# Minibinder design against a DUF1795 domain-containing protein

The target is a DUF1795 domain-containing protein from a Chitinophagaceae bacterium.

Target sequence: MEQLYLQIINDYDWMRKLFIAGFFLLPFCTTAQTWKTYANDANHFSASYPADWTQKTKDDGLTFFTSPKENAKDNYLENVNIISRENDLFDSLKIQDILPTVTADFSSVLNKATLESKKFFTWNGQDALEIIITGFPKKNSQQKVRIVQWFCFYKKRLYTATFSRNAVTNSFADIGRKIMAGIVFKD

Starting binder: DEEELEELEEELEDLIARFMDAAGGENGDEAAEFIDSLLNKGGKTEESYKKIIEVIRFFIELRFRPARRFSDDDDDEDEEAEEFEEE

This is the structural model for those sequences.
């Protein structure tokens, strides 16, 4: 009688330990999305992005990472883009100096454009600016978009990254910001 | 050369006008201050004007980029799509 009781308790405890161990492993495995690295030596950066995202770089160095289509009705693919430009004058500027140019009226490019926020922060150890804009694309006026832009100076280059997404859904909100946060400025 | 400098000054004035038109409203004074700071740092030389022109062109481009998407960047190929939009 005591031996059967101890066996039942031991079997239950063993099953509970397996469940707990499996539970801790699931968080580390379930989001093990493969990430790729893209390096652009000519434009002095590297980035990491999900392997199921599409990468494209234009001849002028503008680099895109575009999300997969979520469904057949997805009319706006999320994307992150990055570009940098070198100019000797950038050494004499602070990130605060660009505020007027990046908070301009966007009504020429977005219907009902709204500047939702502007703030200074740190991006890869550099003083940086974030702005957030919402509005309606001219070609797709029914789909509200949310646009996050990051700016910083590093070694005579102005780096800019833009995350554009559907303003209604949050499907890739965290992934897009993670891509931008993981951009590395190179010498 | 004086002719090249005048051409650069005309280009610069046109770009400043485009930049200021985009700045509009409440940011107009701050945008003007940004332009003045660029002009004061450089000087009135061909080399300086070329660098300033490049900066202003880039900031104009950046303003339009928030509306760009992957498909919009393929619009250089959309001359075929414009032909498909027959009136």
């Amino acid at each position: 009688m005591e031996q059967l009781y101890l066996q039942i308790i031991n079997d239950y405890d063993w099953m509970r330990k397996l469940f707990i161990a499996g539970f801790f492993l699931l968080p580390f495995c379930t989001t093990a999305q493969t990430w790729k690295t893209y390096a652009n030596d000519a434009n002095h950066f590297s980035a990491s992005y999900p392997a199921d995202w599409t990468q494209k770089t234009k001849d002028d160095g503008l680099t895109f990472f575009t999300s997969p289509k979520e469904n057949a009705k997805d009319n706006y693919l999320e994307n992150v883009n990055i570009i940098s430009r070198e100019n000797d004058l950038f050494d004499s500027l602070k990130i605060q100096d660009i505020l007027p140019t990046v908070t301009a009226d966007f009504s020429s490019v977005l219907n009902k454009a709204t500047l939702e926020s502007k703030k200074f922060f740190t991006w890869n150890g550099q003083d940086a600016l974030e702005i957030i804009i919402t509005g309606f694309p001219k070609k797709n006026s029914q789909q509200k978009v949310r646009i996050v832009q990051w700016f910083c100076f590093y070694k005579k280059r102005l780096y800019t990254a833009t995350f554009s997404r559907n303003a209604v859904t949050n499907s890739f909100a965290d992934i897009g910001r993670k891509i931008m946060a993981g951009i590395v400025f190179k010498d | 050369d004086e002719e090249e400098l005048e051409e650069l000054e005309e280009e610069l004035e046109d770009l400043i006008a485009r930049f200021m038109d985009a700045a509009g409203g409440e940011n107009g004074d701050e945008a003007a201050e940004f332009i003045d700071s660029l002009l004061n740092k450089g000087g009135k030389t061909e080399e300086s004007y070329k660098k300033i022109i490049e900066v202003i062109r880039f900031f104009i481009e950046l303003r339009f980029r928030p509306a760009r998407r992957f498909s919009d960047d393929d619009d250089d190929e959309d001359e075929e799509a414009e032909e498909f939009e027959e009136e």

All structures, and every judgment of how a mutation affects binding, are computed rather than measured.

## The helices facing target residues 87–104

The first candidate carries Lys51→Glu in binder helix 3. Its predicted binding strength is far lower than that of the starting design, the initial template. The backbone hydrogen bond to target Asn87 and packing on Leu89 survive, but a salt bridge with target Asp88 gives way to two neighbouring negative charges. Repulsion is the likely cause.

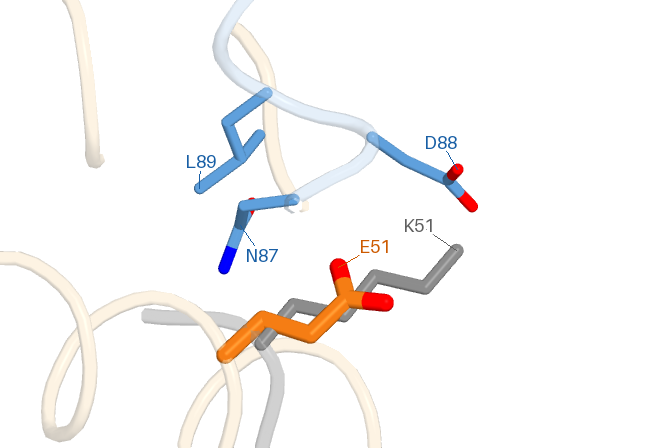
Lys51→Glu beside target Asn87, Asp88 and Leu89, with the old side chain gray, the new one orange and target residues blue. Only one of the repeated predictions is pictured each time, with dashes for its possible hydrogen bonds; a bond that most other predictions lack is treated as absent in the text.

Judged against the template, Ala23→Val in helix 1 confers improved predicted binding. Alanine only grazes target Ala104 and Asp105, whereas valine rests against Ala104, its extra methyl groups probably filling a small gap. This candidate becomes the template.

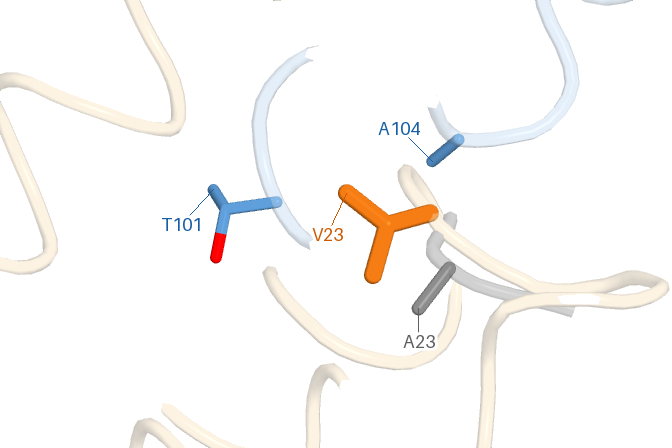
Ala23→Val with target Thr101 and Ala104.

By the model's reckoning, the Glu30→Asp candidate, altered in helix 2, is as good a binder as the template. Both acids lie against target Pro100, so the extra methylene seems dispensable. The template keeps Glu30.

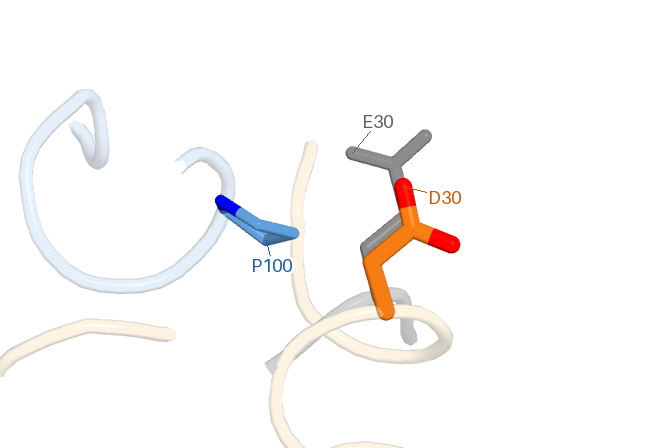
Glu30→Asp next to target Pro100.

## The binder loop and the surrounding helices

After Phe70→Pro, in the loop following helix 3, predicted affinity is improved. Phe70 touches the target in the starting model but has no stable contact in the current template. Proline sits against target Phe64, Thr66 and Asn79, and its ring may help by restricting the loop backbone. The mutation joins the template.

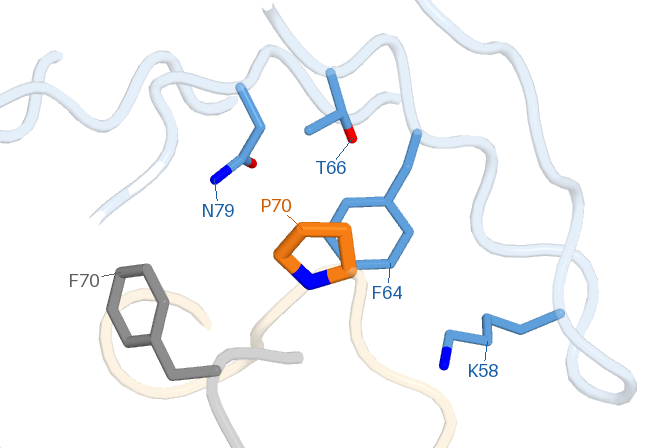
Phe70→Pro with target Lys58, Phe64, Thr66 and Asn79, the old binder overlaid on the new pose.

The next candidate pairs Lys51→Asn with Phe58→Leu, both in helix 3. Its modelled binding strength seems higher than the template's. Asn51 gives up the salt bridge to target Asp88 without introducing a like charge, and retains the Asn87 and Leu89 contacts. Leu58 still meets target Arg85 but trades Ile83, Leu158 and Thr160 for Phe90. Neither mutation is tested alone, so their contributions cannot be separated. Both carry forward.

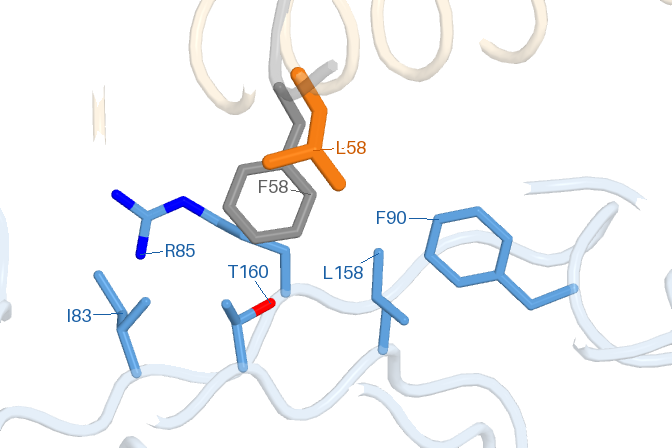
Phe58→Leu among target Ile83, Arg85, Phe90, Leu158 and Thr160.

Compared with this template, Ala22→Leu in helix 1 confers no change in predicted binding. Either side chain merely brushes target Ala104, so the added bulk apparently finds little to cover. Ala22 stays.

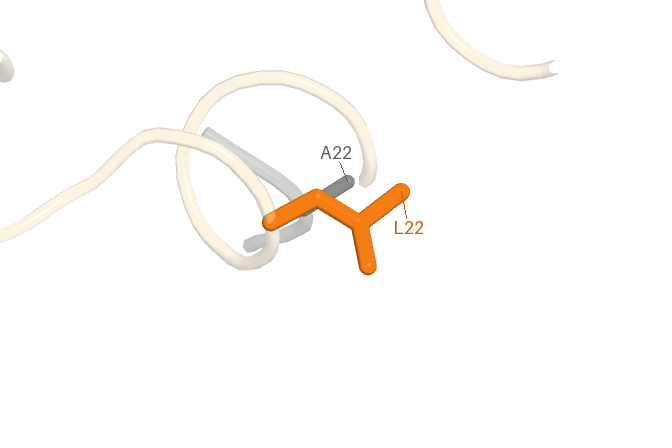
Ala22→Leu, with no target residue near enough to draw.

The model rates Asn51→Gln, in helix 3, as binding just as well as the template. Glutamine adds hydrogen bonds to target Asn87 and the Asp88 backbone, but these may only replace bonds otherwise made with water. Asn51 is retained.

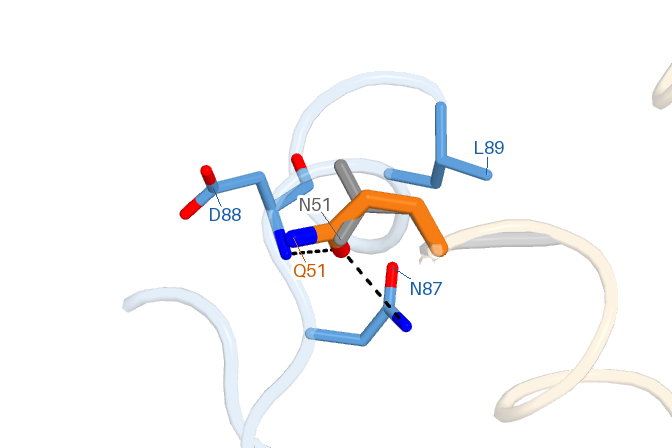
Asn51→Gln with target Asn87, Asp88 and Leu89.

After Glu30→Asp in helix 2 together with Arg69→Ile in the loop, expected affinity is reduced. Asp30 still meets target Pro100. Arg69 lies against target Tyr76 and hydrogen-bonds to it and to the Leu77 backbone, whereas isoleucine lacks the polar groups and hardly reaches Tyr76. Because Glu30→Asp alone is neutral on an earlier template, losing the arginine is the likelier cause. Neither mutation is kept.

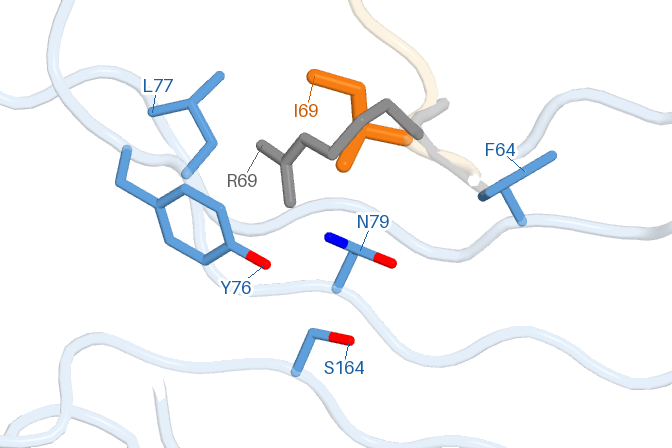
Arg69→Ile near target Phe64, Tyr76, Leu77, Asn79 and Ser164.

Computed binding strength for Glu79→Ala, in helix 4, seems level with the template. Neither residue makes a lasting contact with the target, which probably explains the indifference. The template is unchanged.

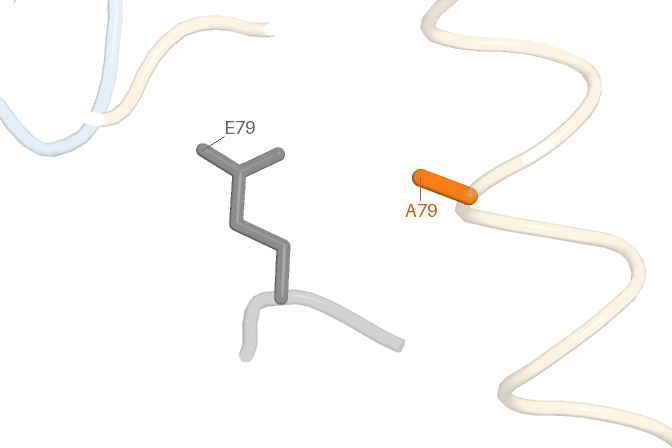
Glu79→Ala, with the old binder overlaid on the new pose and no target residue close enough to show.

## Helix 3 and its neighbours

Judged against the template, Arg65→Asn in helix 3 confers diminished predicted binding. Arginine leans on target Leu62, while the shorter asparagine finds no consistent partner, suggesting that reach matters here. Binder Ala67 also loses its contact with target Val109. Arg65 stays.

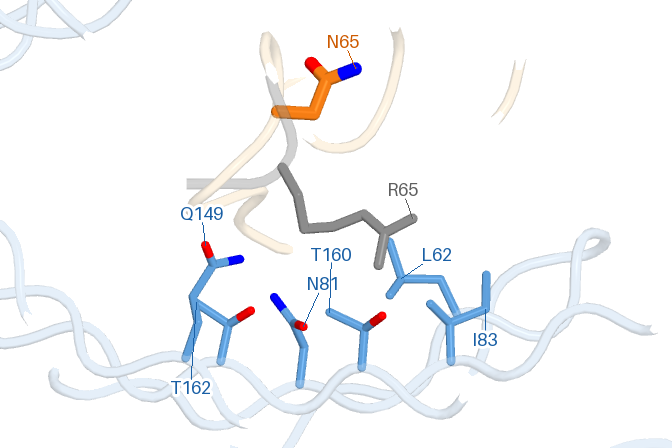
Arg65→Asn with target Leu62, Asn81, Ile83, Gln149, Thr160 and Thr162.

By the model's reckoning, the candidate combining Glu30→Ile in helix 2 and Glu54→Asp in helix 3 is a far weaker binder than the template. Ile30 still touches target Pro100, and binder position 54 only skims target Asn87 before and after, so direct contacts do not explain the drop. Nearby, binder Asn27 loses its hold on target Pro100, and binder Val23 leaves target Thr101. Neither mutation can be singled out, and both are dropped.

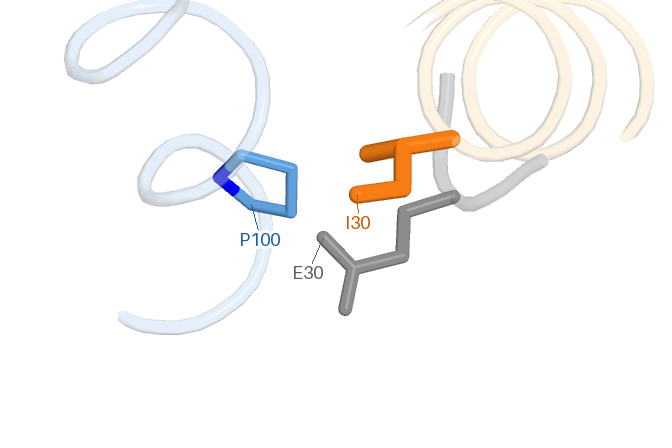
Glu30→Ile beside target Pro100.

Predicted affinity after Pro66→Leu, near the end of helix 3, is reduced. Leucine keeps target Gln149 and exchanges Ile147 for Phe106, Val109 and Ile133. However, binder Val23 and Asn27 again part from target Thr101 and Pro100, so accommodating the larger side chain may cost contacts elsewhere. The template keeps Pro66.

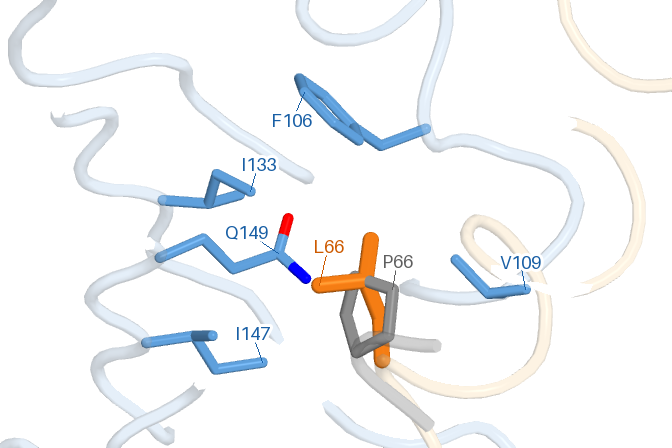
Pro66→Leu among target Phe106, Val109, Ile133, Ile147 and Gln149.

For Arg68→Trp in the loop, modelled binding strength is far lower than for the template. Both side chains contact target Leu62, but only arginine forms a salt bridge with target Asp60. An uncharged aromatic ring appears to be a poor substitute beside this acid. Arg68 remains.

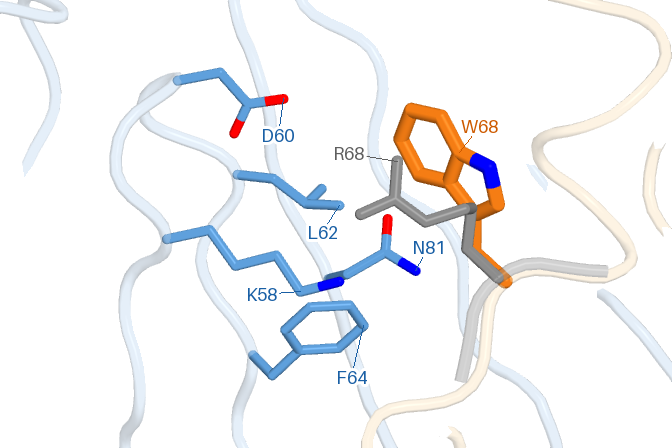
Arg68→Trp with target Lys58, Asp60, Leu62, Phe64 and Asn81.

Relative to the template, Leu62→Asn in binder helix 3 confers greatly diminished predicted binding. Leucine nestles against target Ile98, while asparagine holds no stable contact. The binder shifts on the target, and its Asn27 loses hydrogen bonds to target Pro100 and Thr103. A polar amide probably suits this hydrophobic patch badly, and the leucine is kept.

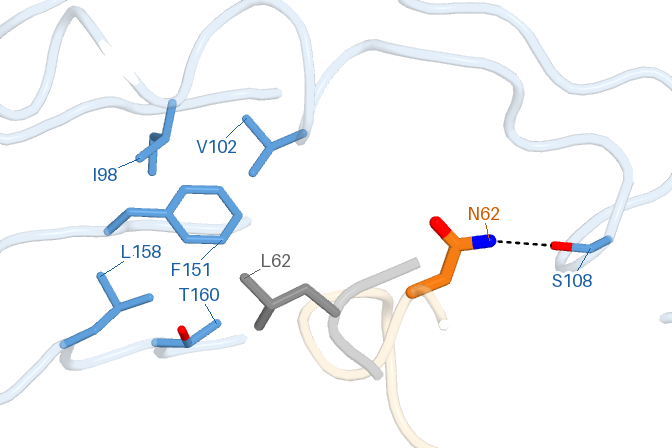
Binder Leu62→Asn amid target Ile98, Val102, Ser108, Phe151, Leu158 and Thr160.

In the model's estimate, the loop candidate Ser71→Glu binds as well as the template. Serine lightly touches target Lys56 and Lys58, and glutamate pairs steadily with neither, despite its complementary charge. Ser71 stays.

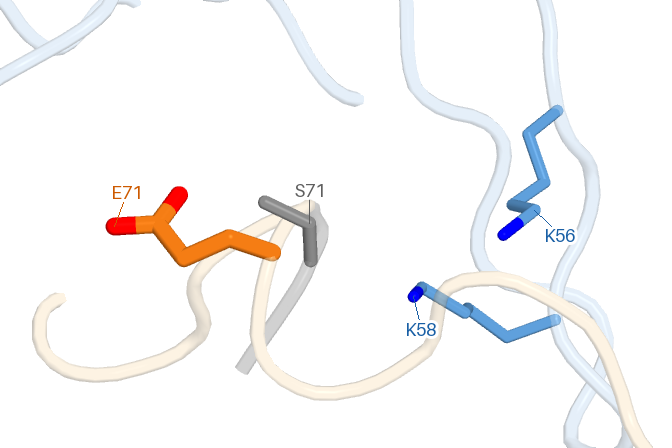
Ser71→Glu near target Lys56 and Lys58.

After Asn51→Gln plus Phe64→Leu, both in binder helix 3, predicted affinity is unchanged. Glutamine again adds hydrogen bonds to target Asn87 and the Asp88 backbone, while leucine loosens the contact with target Val109. Since Asn51→Gln alone is neutral, the binder's Phe64 ring seems to contribute little. Neither mutation is adopted.

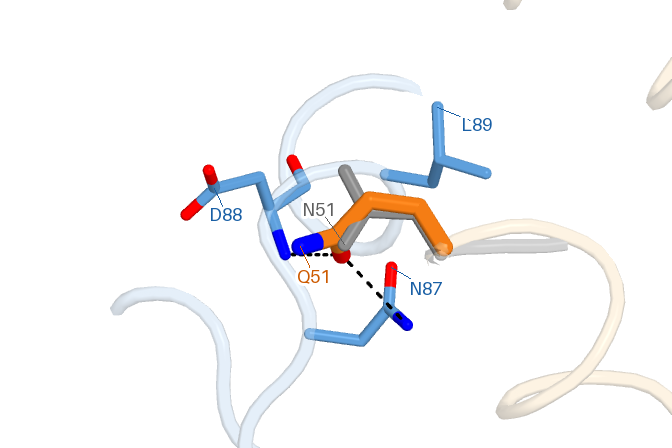
Asn51→Gln alongside target Asn87, Asp88 and Leu89.

## The whole interface

The best design carries Ala23→Val, Lys51→Asn, Phe58→Leu and Phe70→Pro. It is predicted to bind far better than the starting design, through a confidently modelled interface.

Final binder: DEEELEELEEELEDLIARFMDAVGGENGDEAAEFIDSLLNKGGKTEESYKNIIEVIRLFIELRFRPARRPSDDDDDEDEEAEEFEEE

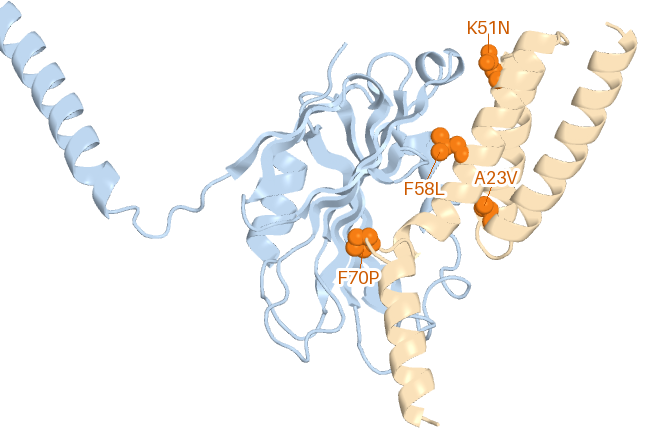
The final complex, with the target pale blue, the binder pale orange and side chains that differ from the start as orange spheres.

The predictions favor a hydrophobic helical face, with binder Leu62 against target Ile98 and binder Val23 near target Thr101 and Ala104. Binder Leu58, beside target Arg85 and Phe90, is favored in combination with Asn51, where glutamine serves equally well. Binder Asn27, Phe34, Val55 and Phe59 also line this face, although no candidate tests them.

Around the end of helix 3, the predictions favor prolines at binder positions 66 and 70 and arginines at 65, 68 and probably 69. Those arginines reach target Leu62, Asp60 and Tyr76, respectively.

They disfavor an acid at binder position 51, a polar amide at 62, leucine at 66, replacement of those arginines, and the pairing of Ile30 with Asp54. The mutations tried at the peripheral positions 22, 71 and 79 offer no predicted gain.